Target, a YtkA-like domain-containing protein from Kibdelosporangium: MVFALWPRSATSATTMTGDSETYRVELTTSPRSGPVTTSLRVTRHDRNPVQLKEVVIDTVMPAMGHAMPQVVATRQDDRFEAQGELFTMGGLWDVSLHLADETVTVQIPVTEGKGSTSRP

Starting minibinder, 83 residues: DAEGQRLVFDLFKEMARRLGLKPKNSSIALDPERDRYRIPFAFEDHELTVYAPPYRGADVSPEELERLERRYYREFVRALRRQ

The two are predicted to dock like this:
Amino acid sequence: MVFALWPRSATSATTMTGDSETYRVELTTSPRSGPVTTSLRVTRHDRNPVQLKEVVIDTVMPAMGHAMPQVVATRQDDRFEAQGELFTMGGLWDVSLHLADETVTVQIPVTEGKGSTSRP
Amino acid sequence: DAEGQRLVFDLFKEMARRLGLKPKNSSIALDPERDRYRIPFAFEDHELTVYAPPYRGADVSPEELERLERRYYREFVRALRRQ
């Protein structure tokens, strides 16, 4: 019997792209609350090798003034990776990526808890 | 998806460059509520945000791509005029 129903993914990762003066960053994360794996691919516009050892990640939900502790992505081969909590609730979050003295900010909509309105 | 999103981002970056704009940073992400890419350009004292139709097509013809590129340019110019 054929049930060719393939759910795409219950928790699909989201990829965002951002540029600073020197760098391009592609960020991949799961936009949900709780610990997530975040992956960054960083390149330079001048095509020279990236010398960064780490990328610091800040997240803020501006509508609520909700800022999270920093999460550090460390270099793993051709990417930077981090494990940690980036988001605590649904809403629009500013994710700031610190690349030495430059910053890239991307906005990530988090859709966790649709219809949920309160927390104890 | 990611490839289409990067192509559109690069197009808007090129348009900004040709107009002599020098944002400190910029980004692109899908805004699912609007079903549009959201593309903020940050400057020293203000932000310009463009909303653009997503690039949908593995099968977009060259003619459709040209129309879409012209639409993207129009949206960029209109956003500039509002700022």

The site lies on target strands, around T17, D19, T103, T105, V106, Q107 and P109. The starting binder meets it mainly with its first helix and first strand. All structures and binding effects here are predicted by computation, not measured. Each mutant is compared with the parent sequence, the best design up to that point, and mutations always refer to the binder.

## Mutant 1: E47S and Y73R

Problem: How does predicted binding shift, if at all, with E47S in the third strand and Y73R in the second helix?

Solution: It shifts upward, and both mutations enter the parent sequence. Neither position steadily touches the target, before or after. The pair makes the binder more positive, but contacts do not explain the gain, and neither mutation can be credited alone.

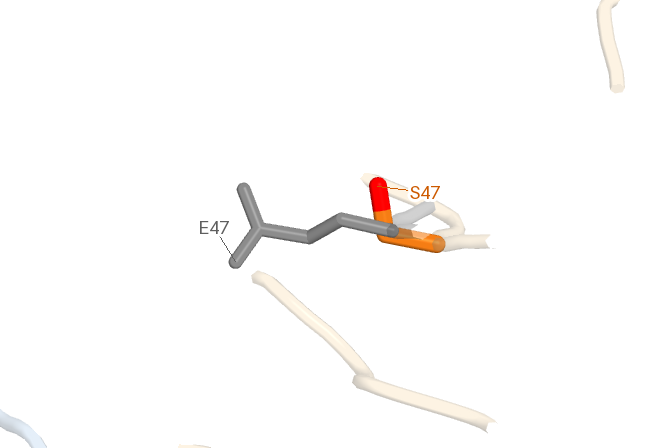
E47S, with no target residue close enough to draw; close-ups show the old side chain gray, the new one orange and target residues blue. Only one of the repeated predictions is pictured each time, with dashes for its possible hydrogen bonds; the description keeps to bonds found in a majority of the models.

## Mutant 2: L30F

Problem: Assume L30F is introduced in the first strand. Is binding predicted to drop?

Solution: No, it is predicted to rise, and F30 is kept. L30 grazes target P109, whereas F30 has no steady target contact, and binder P32 also stops packing against P109. The larger aromatic side chain may help within the binder itself.

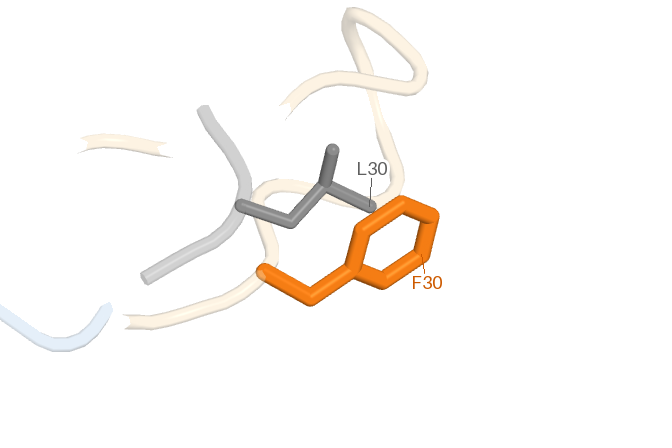
L30F, with no target residue near enough to show.

## Mutant 3: K13N

Problem: True or false: with K13N in the first helix, the mutant binds less tightly than the parent sequence.

Solution: True, it is predicted to bind less tightly, so K13 stays. The lysine packs against target D19 and forms a salt bridge with it. The shorter, neutral asparagine offers only a hydrogen bond, probably a poorer match for that acidic residue.

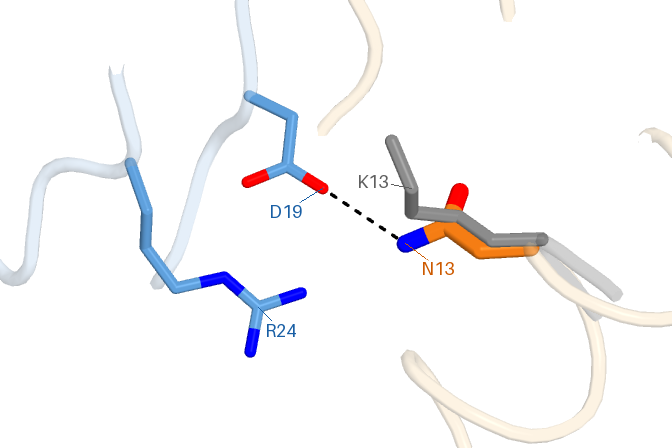
K13N beside target D19 and R24.

## Mutant 4: L65A

Problem: Does L65A, in the second helix, make the binder bind better?

Solution: No, predicted binding is worse, and L65 is retained. Neither residue steadily contacts the target. Trimming a leucine may loosen the binder's own packing, though the interface offers no explanation.

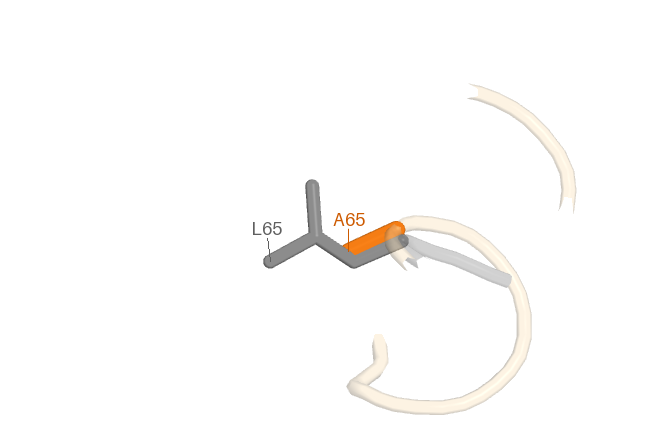
L65A, with the old binder overlaid on the new pose and no target residue in range.

## Mutant 5: I28Q

Problem: Is I28Q, in the first strand, an improvement over the parent sequence?

Solution: No, it is a large step backward in predicted binding and is discarded. I28 packs against target T17, and their backbones share a hydrogen bond. With glutamine, no reliable bound arrangement emerges. Isoleucine is hydrophobic and favors strands, so it plausibly holds this backbone in position for pairing.

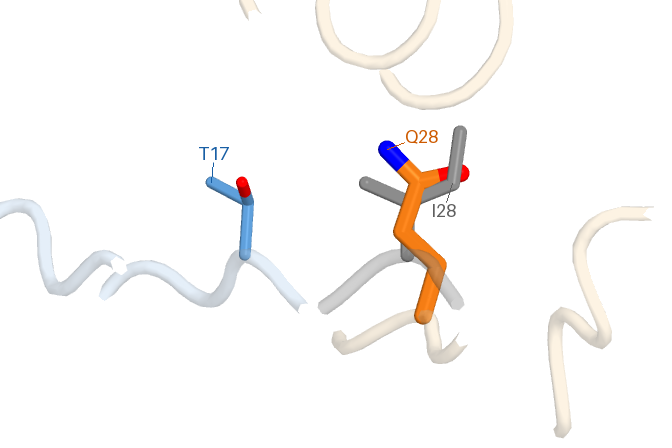
I28Q next to target T17.

## Mutant 6: A2L

Problem: What does A2L, at the start of the first helix, do to affinity?

Solution: It raises predicted affinity, and L2 joins the parent sequence. A2 packs against target T15, while L2 makes no steady target contact, so the contacts leave this gain unexplained.

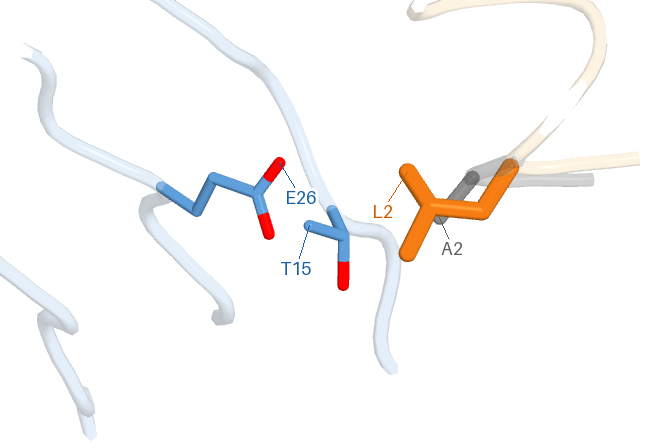
A2L with target T15 and E26.

## Mutant 7: K13A and E33F

Problem: Which way, if any, does predicted binding shift with K13A in the first helix and E33F in a loop?

Solution: It shifts sharply downward, and neither mutation is kept. In the current parent sequence, K13 no longer steadily contacts the target; neither does E33, nor either replacement. Losing the lysine's charge may matter, as with K13N, but its effect cannot be separated from that of the added phenylalanine.

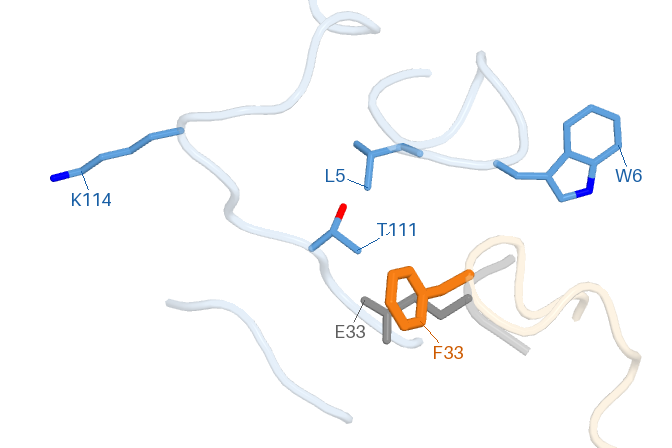
E33F with target L5, W6, T111 and K114.

## Mutant 8: P40V

Problem: Suppose the second strand carries P40V. Is binding predicted to drop?

Solution: No, it is predicted to stay about level, and the parent sequence stands. P40 has no steady target contact, while V40 brushes target Q107. Meanwhile binder N25 loses its packing on target T103, and binder R38 its packing on Q107, with little net effect.

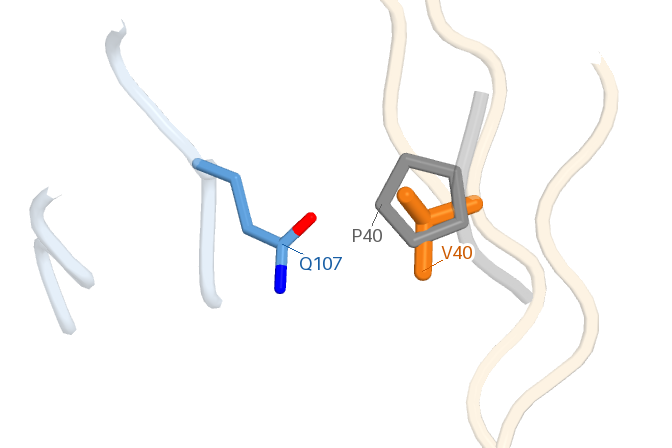
P40V near target Q107.

## Mutant 9: R6V and A42R

Problem: True or false: R6V in the first helix, together with A42R in the second strand, weakens binding.

Solution: True, predicted binding is weaker, so both are dropped. Neither original residue steadily touches the target in the parent sequence. V6 grazes target T17 and R24, and R42 packs against target T105. These added contacts do not explain the loss, which could come from either mutation.

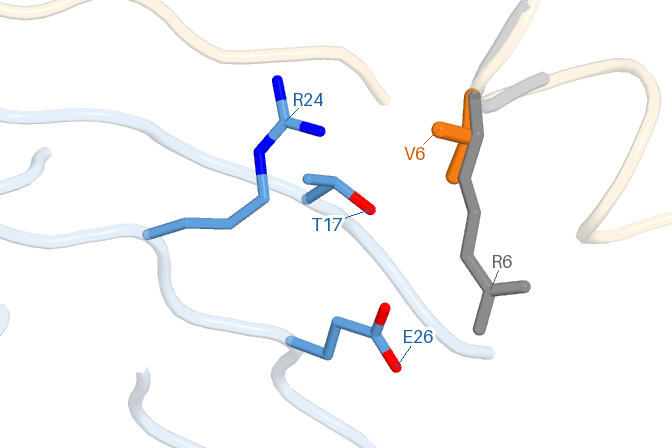
R6V with target T17, R24 and E26.

## Mutant 10: R6H

Problem: Does R6H on its own make the binder bind better?

Solution: No, it is predicted to bind worse, and R6 stays. Unlike R6, H6 engages the target, hydrogen bonding to T17 and packing against T17 and E26. However, binder N25 and R38 lose their packing on target T103 and Q107. P40V loses the same packing without a clear penalty, so the missing positive charge may be a better explanation.

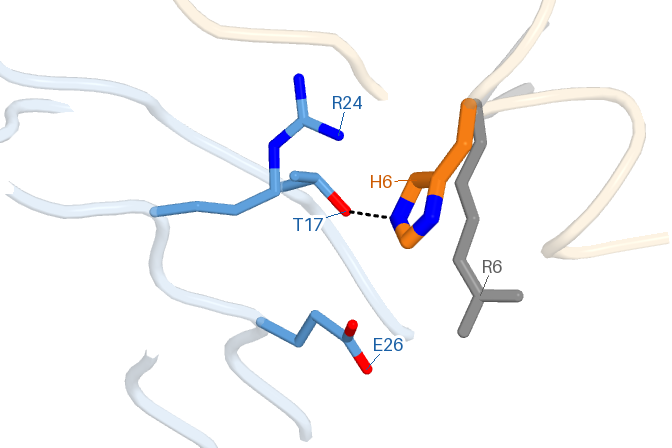
R6H with target T17, R24 and E26.

## Mutant 11: S26A and A29S

Problem: Do S26A and A29S, both in the first strand, improve on the parent sequence?

Solution: No, the pair is a major predicted setback and is not carried forward. S26 only brushes target D19, whereas A26 makes a backbone-to-backbone hydrogen bond with it. A29 packs against target V106; S29 instead packs against target M16 and hydrogen bonds to the backbone of Q107. Giving up nonpolar packing on V106 may be costly, but neither mutation is isolated here.

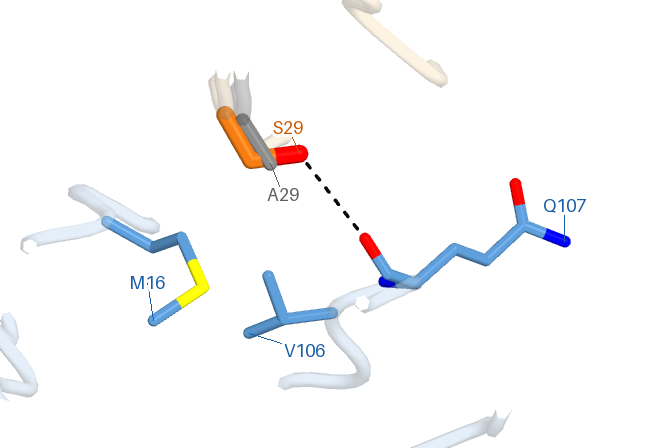
A29S among target M16, V106 and Q107.

## Mutant 12: S26T

Problem: What effect does S26T alone have on affinity?

Solution: It reduces predicted affinity, so S26 remains. T26 turns a light touch on target D19 into a backbone-to-backbone hydrogen bond. Binder N25 gains a hydrogen bond to the backbone of target T105 but stops packing against T103, and binder R38 stops packing against target Q107. Both mutants with the added D19 bond fare worse, suggesting that it is not enough to improve the fit.

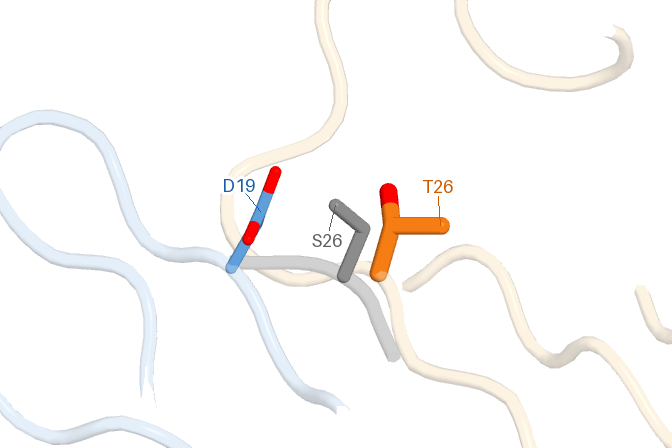
S26T beside target D19.

## Mutant 13: R6I

Problem: How, if at all, does predicted binding shift with R6I in the first helix?

Solution: It shifts far downward, and the mutation is discarded. I6 packs against target T17, where R6 has no steady contact, and the binder changes its position on the target. Valine, histidine and isoleucine all add contact here, yet all appear in poorer mutants. Arginine's charge may suit nearby target E26, its salt-bridge partner in the starting design.

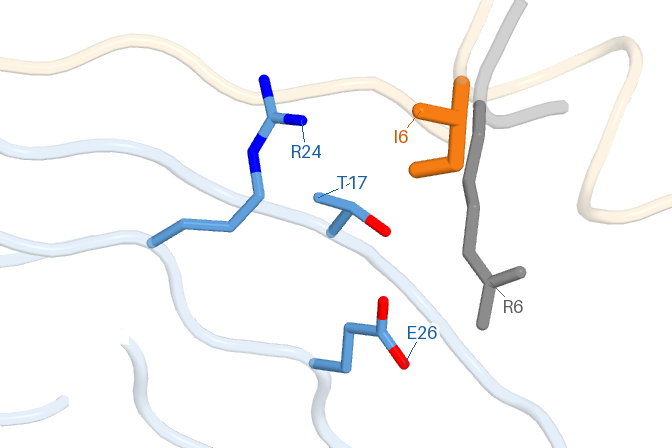
R6I with target T17, R24 and E26.

## Mutant 14: S27P

Problem: Assume S27P is introduced in the first strand. Is binding predicted to drop?

Solution: Yes, it is predicted to drop steeply, and S27 is retained. The serine hydrogen bonds to the backbone of target T105, while the proline mutant has no dependable docked position. Proline lacks both a hydroxyl and a backbone NH, and probably distorts the strand.

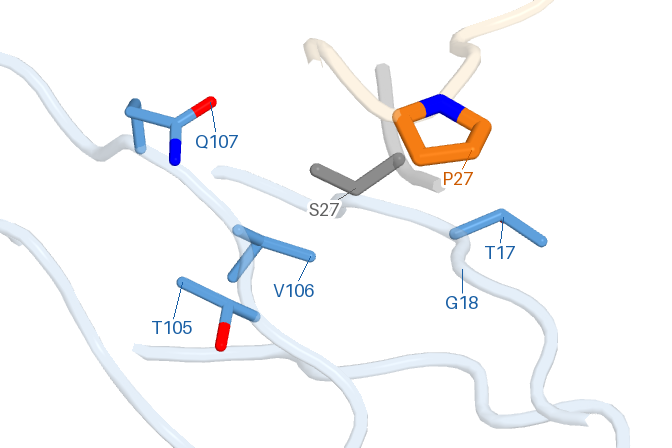
S27P amid target T17, G18, T105, V106 and Q107.

## Mutant 15: E33N

Problem: True or false: the loop mutation E33N makes the binder bind less tightly.

Solution: False; predicted binding is roughly equal, and the parent sequence is unchanged. E33 has no steady target contact, while N33 packs against target L92. Neither that contact nor the lost negative charge seems to matter much.

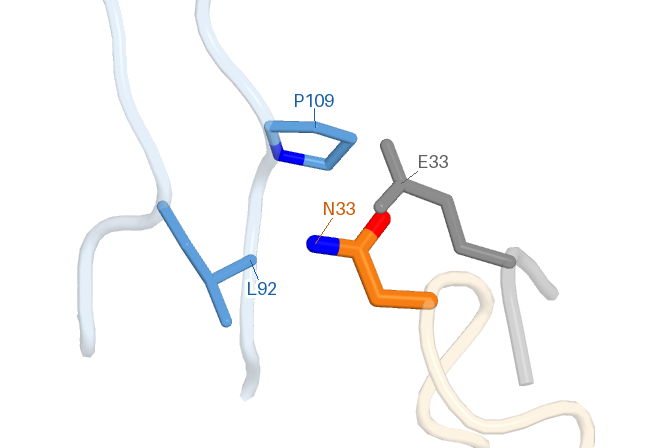
E33N near target L92 and P109, with the old binder overlaid on the new pose.

## Mutant 16: Q5I and D31F

Problem: Do Q5I in the first helix and D31F in the first strand make the binder bind better?

Solution: No, predicted binding is much worse, and both are dropped. Q5 grazes target T17 and D31 has no steady contact; afterward, I5 packs against target D19 and F31 brushes target Q107. The binder moves, bringing its L2 against target H45 and its F9 against target E21. Either new hydrophobic residue, or both, may favor this displaced arrangement.

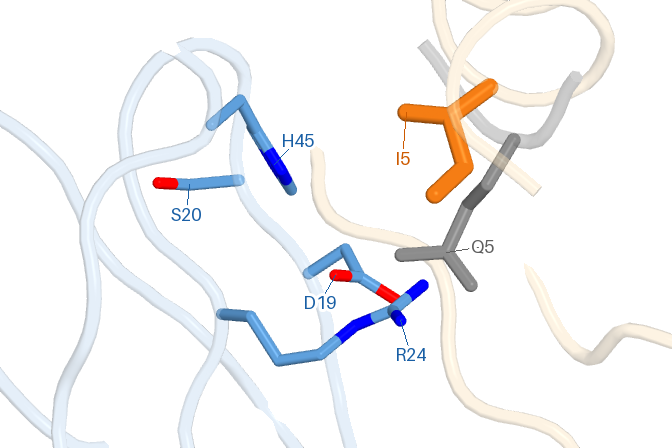
Q5I with target D19, S20, R24 and H45, the old binder overlaid on the new pose.

## Mutant 17: F9A

Problem: Is F9A, in the first helix, an improvement over the parent sequence?

Solution: No, it is a large predicted step backward, so F9 stays. The ring packs against target D19, and with alanine no credible complex is predicted. A methyl group probably cannot fill the space between the binder's helix and the target's strand.

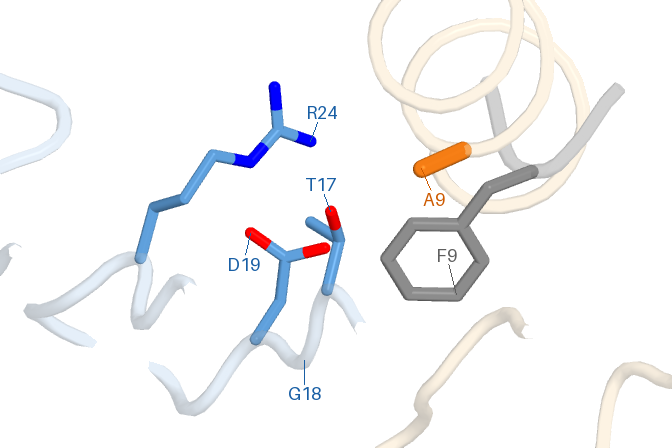
F9A facing target T17, G18, D19 and R24.

## Mutant 18: N25L

Problem: What does N25L, in the first strand, do to affinity?

Solution: It greatly reduces predicted affinity, and N25 is retained. The asparagine packs against target T103 and hydrogen bonds to its backbone. Leucine packs against target S20 instead, and binder R38 trades target Q107 for L92. Though similar in size, leucine has no polar group, which likely costs the strand an anchor.

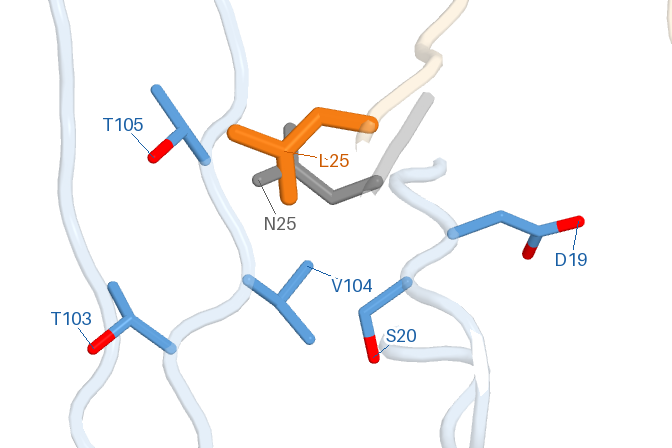
N25L with target D19, S20, T103, V104 and T105.

## What the target wants

The best design carries A2L, L30F, E47S and Y73R. It is predicted to bind far better than the starting binder, with a confidently modelled interface.

Final sequence: DLEGQRLVFDLFKEMARRLGLKPKNSSIAFDPERDRYRIPFAFEDHSLTVYAPPYRGADVSPEELERLERRYRREFVRALRRQ

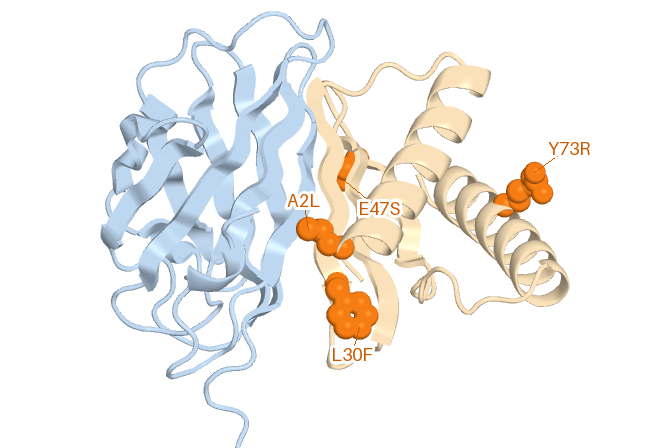
The final complex, with the target pale blue, the binder pale orange and side chains that differ from the start as orange spheres.

The predictions favor a binder strand laid along the target's strands. Polar N25 and S27 hydrogen bond to the backbones of target T103 and T105, and hydrophobic, strand-forming I28 appears to support the pairing. From the helix, the large ring of F9 packs against target D19. Small A29 against target V106 and long R38 against target Q107 complete the interface, though neither is tested alone.

The predictions also favor keeping serine at binder position 26, leucine at 65 and the positive R6 and K13, while P40V and E33N are tolerated. They argue against proline at 27, glutamine at 28, leucine at 25 and alanine at 9. Extra contacts are no guarantee of progress: the predicted gains here all come from residues that make no steady contact with the target.